# Replacements in a minibinder against an AlpA family phage regulatory protein

The target was an AlpA family phage regulatory protein from Eubacteriales, or possibly one domain of it.

Target sequence: MEYPKKVMNKKELLDMGFTRSYLDRAISVPGQTFAWRMNPANKSSPVMFDTQKFDQWRLREIAVAERARNQRQVVM

Starting binder sequence: SDFSEAELREVMREIERAFREYLRENPGAEAEARELMRQFRRHPEILAYYVRELRRRGLPLEDPDVMRTLLDMAKHVDQQ

Here is the predicted structure of the unmutated complex.
Amino acid sequence: MEYPKKVMNKKELLDMGFTRSYLDRAISVPGQTFAWRMNPANKSSPVMFDTQKFDQWRLREIAVAERARNQRQVVM
Amino acid sequence: SDFSEAELREVMREIERAFREYLRENPGAEAEARELMRQFRRHPEILAYYVRELRRRGLPLEDPDVMRTLLDMAKHVDQQ
Repeated sequence: MEYPKKVMNKKELLDMGFTRSYLDRAISVPGQTFAWRMNPANKSSPVMFDTQKFDQWRLREIAVAERARNQRQVVM
Repeated sequence: SDFSEAELREVMREIERAFREYLRENPGAEAEARELMRQFRRHPEILAYYVRELRRRGLPLEDPDVMRTLLDMAKHVDQQ
């Protein structure tokens, strides 16, 4: 997926068509390295995303889900 | 604050150098660069943290896409 900028905030990603629930789950993933708060002293400040790392994580999540679906179809 | 005055001055010089390089390729951005410097002087710790985080994450201001993001953000710093 192509992104207009290397760093985007949550609102800009929502404008691209991501859902709030998806982005909030992504932010909450333990150990994720693609999202951080612009001002850590202000919890109302925007959450910023490294869009290249976010997309790499997203594509890995899709691949894992597809493998799990395909494995459920395998008959023993 | 999380920054000494020496650290804030260092970040400001880093921003100014990166702006000079950016303006060679984007001469129409001079007014935006002046606005960012005005915002930095008003909110130095916020912008210093943000610039430091970008560098720590491998997103240096020397990259024009990163600089564009910083310039776009400056329009909204007072609203934080």

All structures and binding outcomes here were computed rather than measured.

## E16R

Binder Glu16, on helix 1, had no lasting contact with the target. The predicted binding outcome for E16R, with the starting design as parent, was a gain. Arg16 had no lasting contact either, so direct interactions did not explain this. Elsewhere, binder Gln80 gained a hydrogen bond to target Asn39, while binder Thr69 lost one to the target's Val7 backbone. This candidate became the parent.

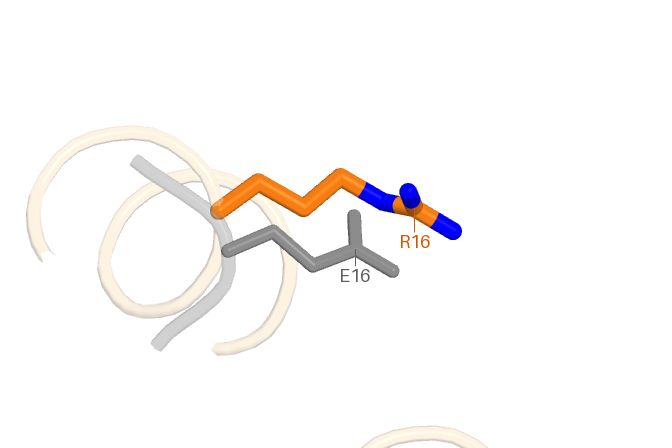
E16R, with no target residue near enough to draw; close-ups show old side chains in gray, new ones in orange and target residues in blue. Throughout, dashed lines are the polar contacts of just the one model drawn; the text counts only contacts that most of the models share.

## D65S+H76Y

On binder helix 4, Asp65 rested against target Lys6, and His76 against target Met38. D65S+H76Y was a large gain for predicted binding and was carried forward. Ser65 added a hydrogen bond to the Lys6 backbone, and Tyr76 reached target Pro46 as well as Met38. Binder Ile46 and Tyr50 also gained contacts. A small hydroxyl plausibly suited the exposed backbone, and a larger ring the nonpolar patch, but neither replacement was tested alone.

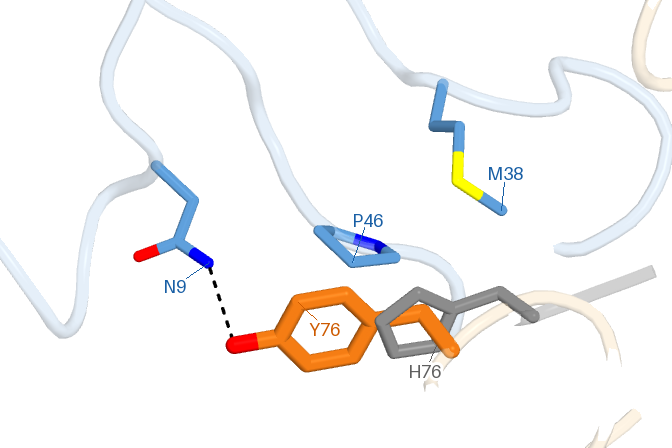
H76Y with target Asn9, Met38 and Pro46.

## I46V+E53D

On binder helix 3, Ile46 touched target Asn39 and Glu53 lay against target Trp36. The I46V+E53D candidate was dropped, as it was modelled to bind far worse than the parent. Neither new residue held a contact, binder Tyr50 and Leu54 left Trp36, and binder Arg57 lost its hydrogen bond to the target's Thr33 backbone. One or both side chains were probably too short.

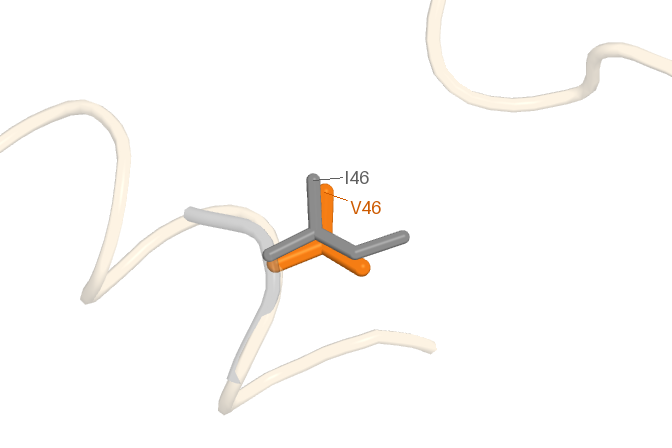
I46V, with the parent overlaid on the new pose and no target residue within drawing range.

## Y50L+D63P

Binder Tyr50 sat among target Trp36, Met38 and Met48, while Asp63, in a binder loop, formed a salt bridge with target Lys6. Against the parent, the prediction for Y50L+D63P came back far worse. The binder could not be placed reliably on the target. Losing the phenol ring, losing the charge pair or constraining the loop with proline could each have contributed.

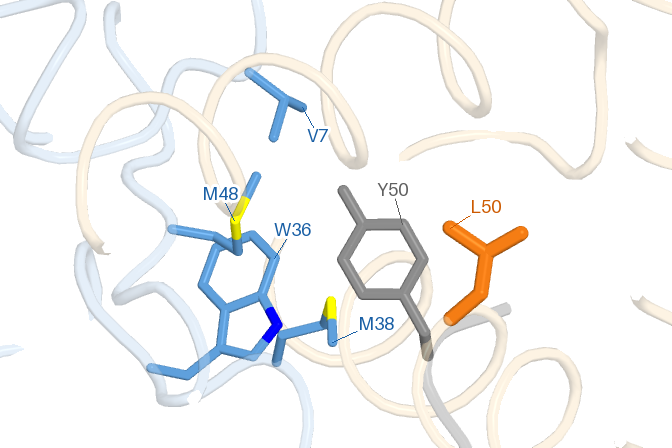
Y50L overlaid on the parent's pose, with target Val7, Trp36, Met38 and Met48.

## E53D+M73R

Binder Glu53 leaned on target Trp36, and Met73, on binder helix 4, touched target Met38. Per the model, E53D+M73R probably impaired recognition severely relative to the parent. The binder adopted a different pose, with Asp53 disengaged and Arg73 meeting Trp36 and hydrogen bonding to the target's Thr33 backbone. A charge may have been unwelcome beside Met38, although Asp53 had also appeared in an earlier large loss.

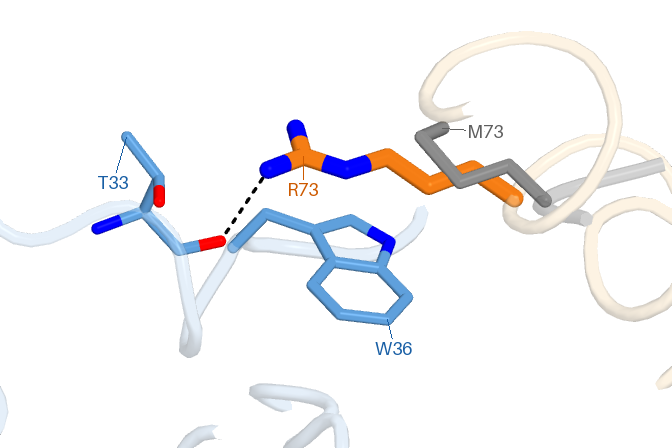
M73R with target Thr33 and Trp36, the parent overlaid on the new pose.

## I46L

This replacement changed only binder Ile46, the neighbor of target Asn39. Compared with the parent, the computed outcome was a large loss. Leu46 still touched Asn39, and binder Met73 gained target Met48, but binder Tyr50 lost Met48 and binder Leu54 lost target Trp36. Since leucine and isoleucine are isomers, side-chain shape probably mattered to how helix 3 settled.

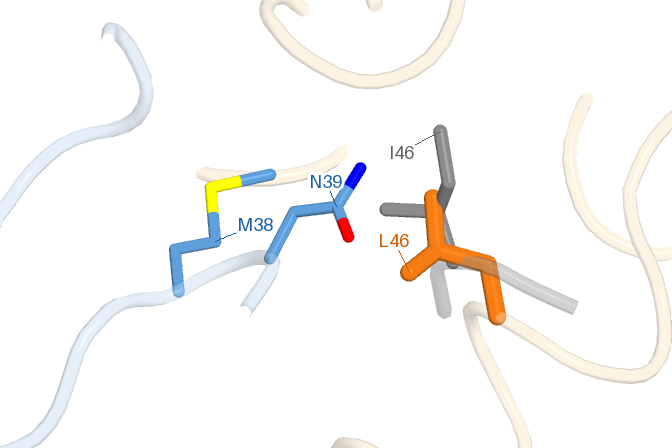
I46L with target Met38 and Asn39.

## E53P+Q80R

Binder Glu53 contacted target Trp36, and the binder's terminal Gln80 hydrogen bonded to target Asn42. E53P+Q80R was a loss for predicted binding, so the parent stayed. Pro53 still met Trp36, but Arg80 found no steady partner, and contacts along helix 3 were rearranged. Proline may have strained the helix, or the terminal hydrogen bond may have been missed.

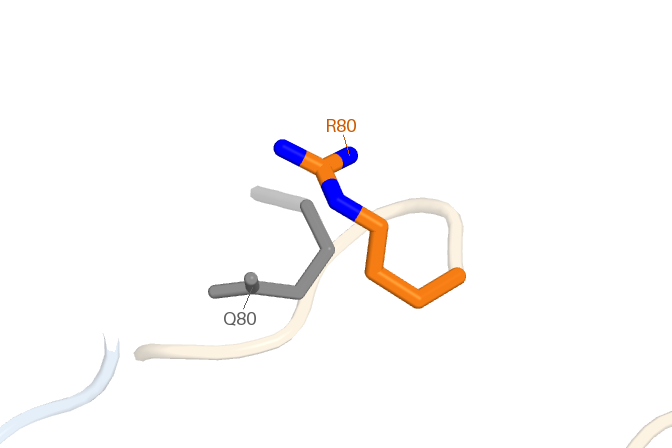
Q80R, with the parent overlaid on the new pose and no target residue close enough to show.

## L59K

Leu59, in a binder loop, nestled against target Val7 and Asp50. The L59K candidate was discarded, being expected to bind far worse than the parent. No trustworthy pose emerged. Although lysine could in principle pair with Asp50, the site apparently preferred a branched, nonpolar side chain.

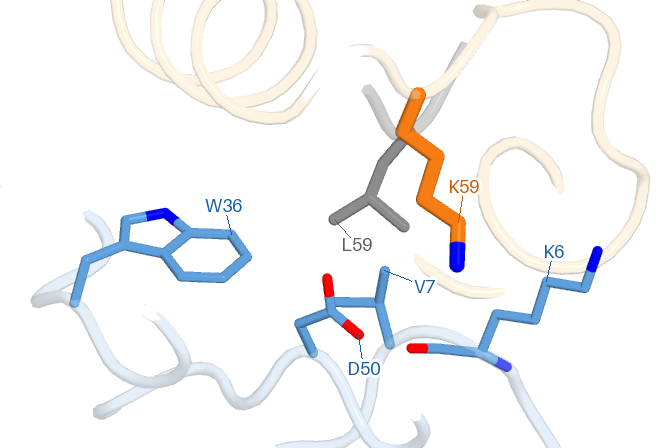
L59K overlaid on the parent's pose, with target Lys6, Val7, Trp36 and Asp50.

## E53M

Here binder Glu53, beside target Trp36, was replaced alone. Set against the parent, E53M came out worse in the prediction. Met53 only grazed Trp36, and the pose shifted. Despite new hydrogen bonds elsewhere, binder Ile46 and Tyr49 lost target Asn39 and Pro40, respectively. A polar tip at position 53 may have helped keep the helix in register.

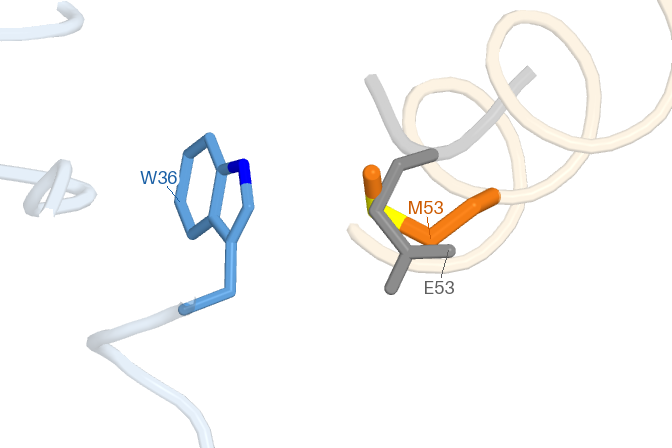
E53M with target Trp36.

## L54Q

Leu54, on binder helix 3, also lay against target Trp36. According to the model, L54Q probably weakened recognition, and the parent was retained. Gln54 made only glancing contact with target Val7 and Trp36, suggesting that an amide was a poor match for those hydrophobic side chains.

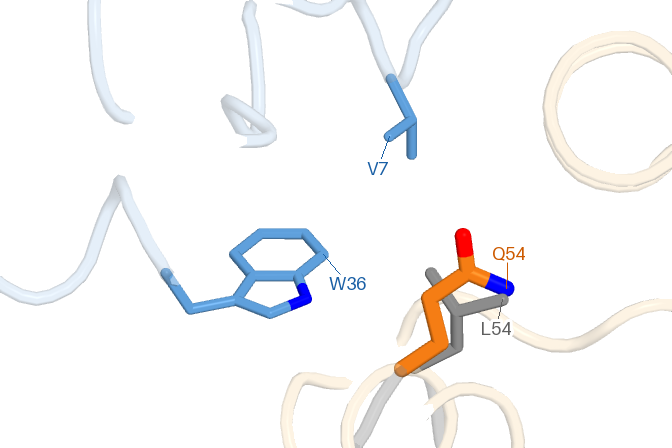
L54Q with target Val7 and Trp36.

## Y49H+E53Q

On binder helix 3, Tyr49 rested on target Pro40 and Glu53 on target Trp36. The modelled outcome for Y49H+E53Q was a gain over the parent, which it replaced. Both contacts survived, and His49 added a hydrogen bond to the target's Arg37 backbone. Binder Arg57 reached target Asp50 and Lys53, though binder Tyr50, Leu54 and Leu59 gave up some packing. The new bond may have helped, as may a neutral side chain of glutamate's length; their contributions were not separated.

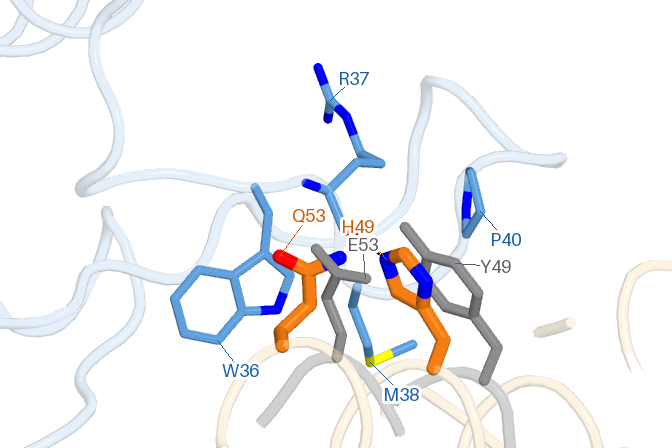
Y49H+E53Q with target Trp36, Arg37, Met38 and Pro40.

## E35L+Y50N

Glu35, on binder helix 2, had no persistent target contact, while binder Tyr50 touched target Trp36. E35L+Y50N was roughly neutral for predicted binding and was not adopted. Leu35 stayed out of contact. Asn50 touched target Met38 and hydrogen bonded to its backbone and to Trp36, perhaps compensating for the missing ring.

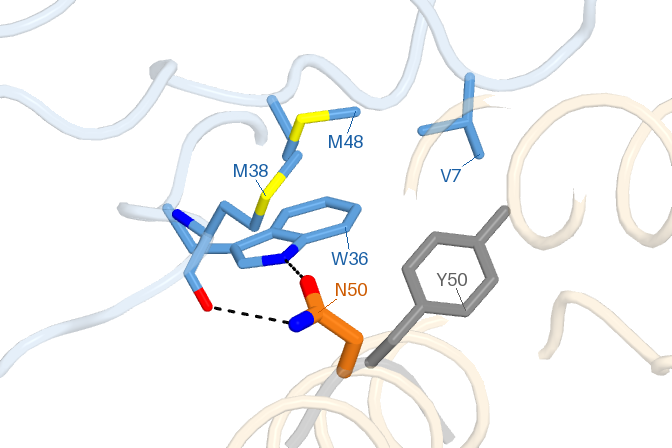
Y50N from E35L+Y50N, with target Val7, Trp36, Met38 and Met48.

## Y50N

Binder Tyr50, against target Trp36, was next replaced alone. The Y50N candidate showed no clear predicted gain or loss, leaving the parent in place. Asn50 made the same hydrogen bonds, while binder Ser65 and Arg68 again lost their packing against target Lys5. This looked like an even trade and implied that E35L had mattered little.

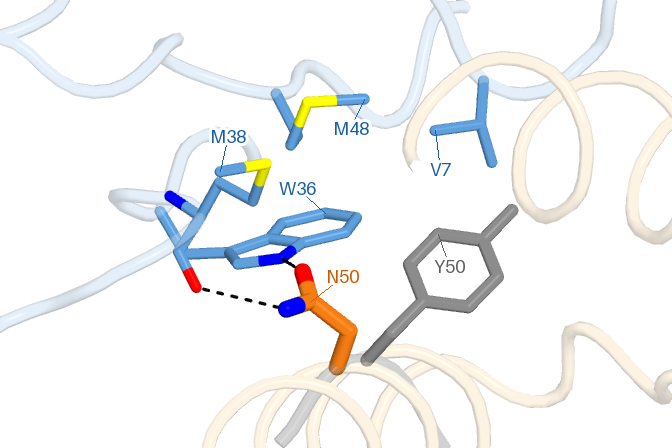
Y50N with target Val7, Trp36, Met38 and Met48.

## E21A+I46F

Glu21, on binder helix 1, lacked a steady target partner, whereas binder Ile46 touched target Met38 and Asn39. With the parent as reference, E21A+I46F was computed to be far worse. Ala21 remained out of contact and Phe46 kept both neighbors, but binder His49 lost its hydrogen bond and binder Tyr50 moved off target Trp36. The bulky ring probably displaced helix 3, though an effect of E21A could not be excluded.

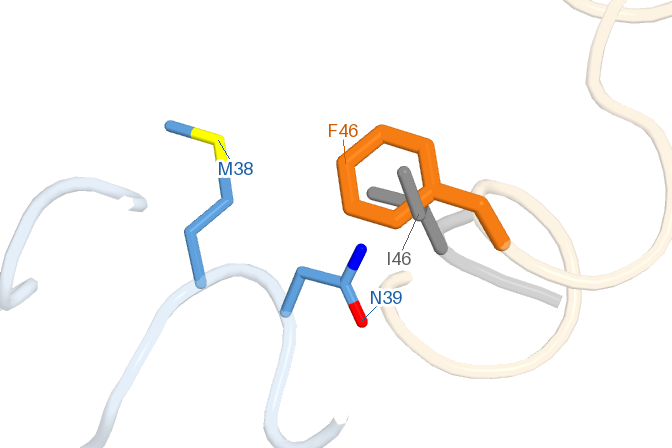
I46F with target Met38 and Asn39.

## V77I

Val77, on binder helix 4, just brushed target Met38. Per the model, V77I probably impaired recognition compared with the parent. Ile77 met Met38 more fully, but binder Gln80 lost packing against target Asn39, as did binder Ser65 against target Lys5. The extra bulk may have nudged the helix.

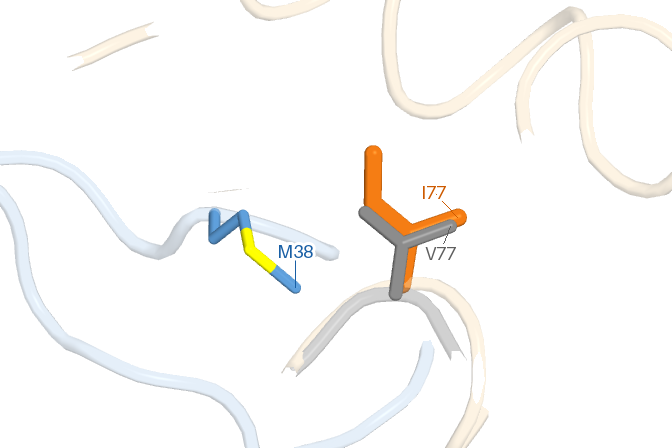
V77I with target Met38.

## Y76W+V77M

Binder Tyr76 covered target Met38 and Pro46, with binder Val77 at the fringe of Met38. The predicted outcome for Y76W+V77M was a wash, so the parent stood. Trp76 contacted target Asn9, Glu12, Met38 and Met48, while Met77 only skimmed Met38. The ring's new contacts may have been offset by leaving Pro46 and by binder Gln80 losing target Asn39.

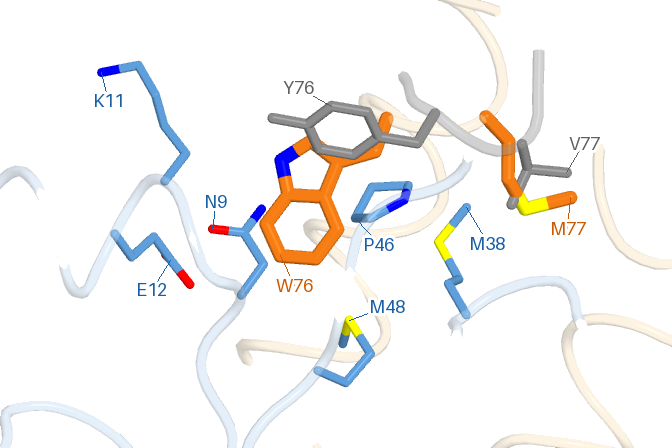
Y76W+V77M with target Asn9, Lys11, Glu12, Met38, Pro46 and Met48.

## E16R+Y49H+E53Q+D65S+H76Y

The best design was the candidate that added Y49H+E53Q to E16R and D65S+H76Y. It was predicted to bind far better than the start, with a confidently modelled interface.

Final binder sequence: SDFSEAELREVMREIRRAFREYLRENPGAEAEARELMRQFRRHPEILAHYVRQLRRRGLPLEDPSVMRTLLDMAKYVDQQ

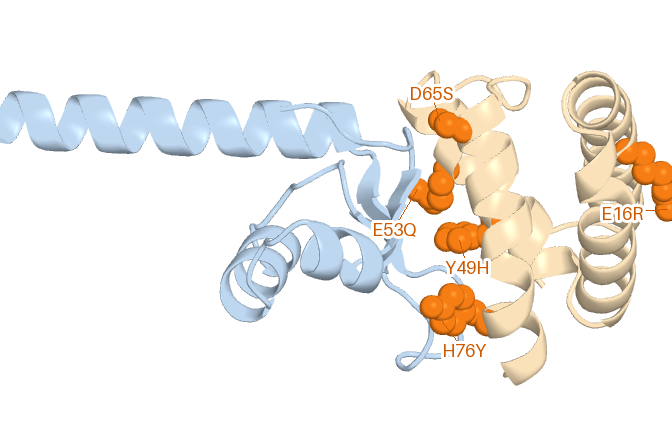
The final complex, with the target pale blue, the binder pale orange and side chains that differ from the start as orange spheres.

The predictions favored a binder that engaged the target's Trp36 to Pro40 stretch with helix 3. That meant isoleucine at binder position 46, histidine at 49 bonding to target backbone, tyrosine or asparagine at 50, a long polar residue such as glutamine at 53, leucine at 54, and Arg57 reaching the target's Thr33 backbone.

In the following binder loop, the favored design kept nonpolar Leu59, and Asp63 paired with target Lys6. On helix 4, the hydroxyl-bearing Ser65 and Thr69 bonded to the backbone of target Lys6 and Val7, and binder Asp72 paired with target Lys5. Binder Met73 and a large aromatic at 76 covered target Met38, while binder Gln80 hydrogen bonded to target Asn39 and Asn42.

The predictions disfavored reshaping binder Ile46, glutamine at 54, lysine at 59, methionine at 53 and isoleucine at 77. Aspartate or proline at 53, Leu50, Pro63, Arg73 and Arg80 also looked risky in the binder, though each was tried only alongside another replacement.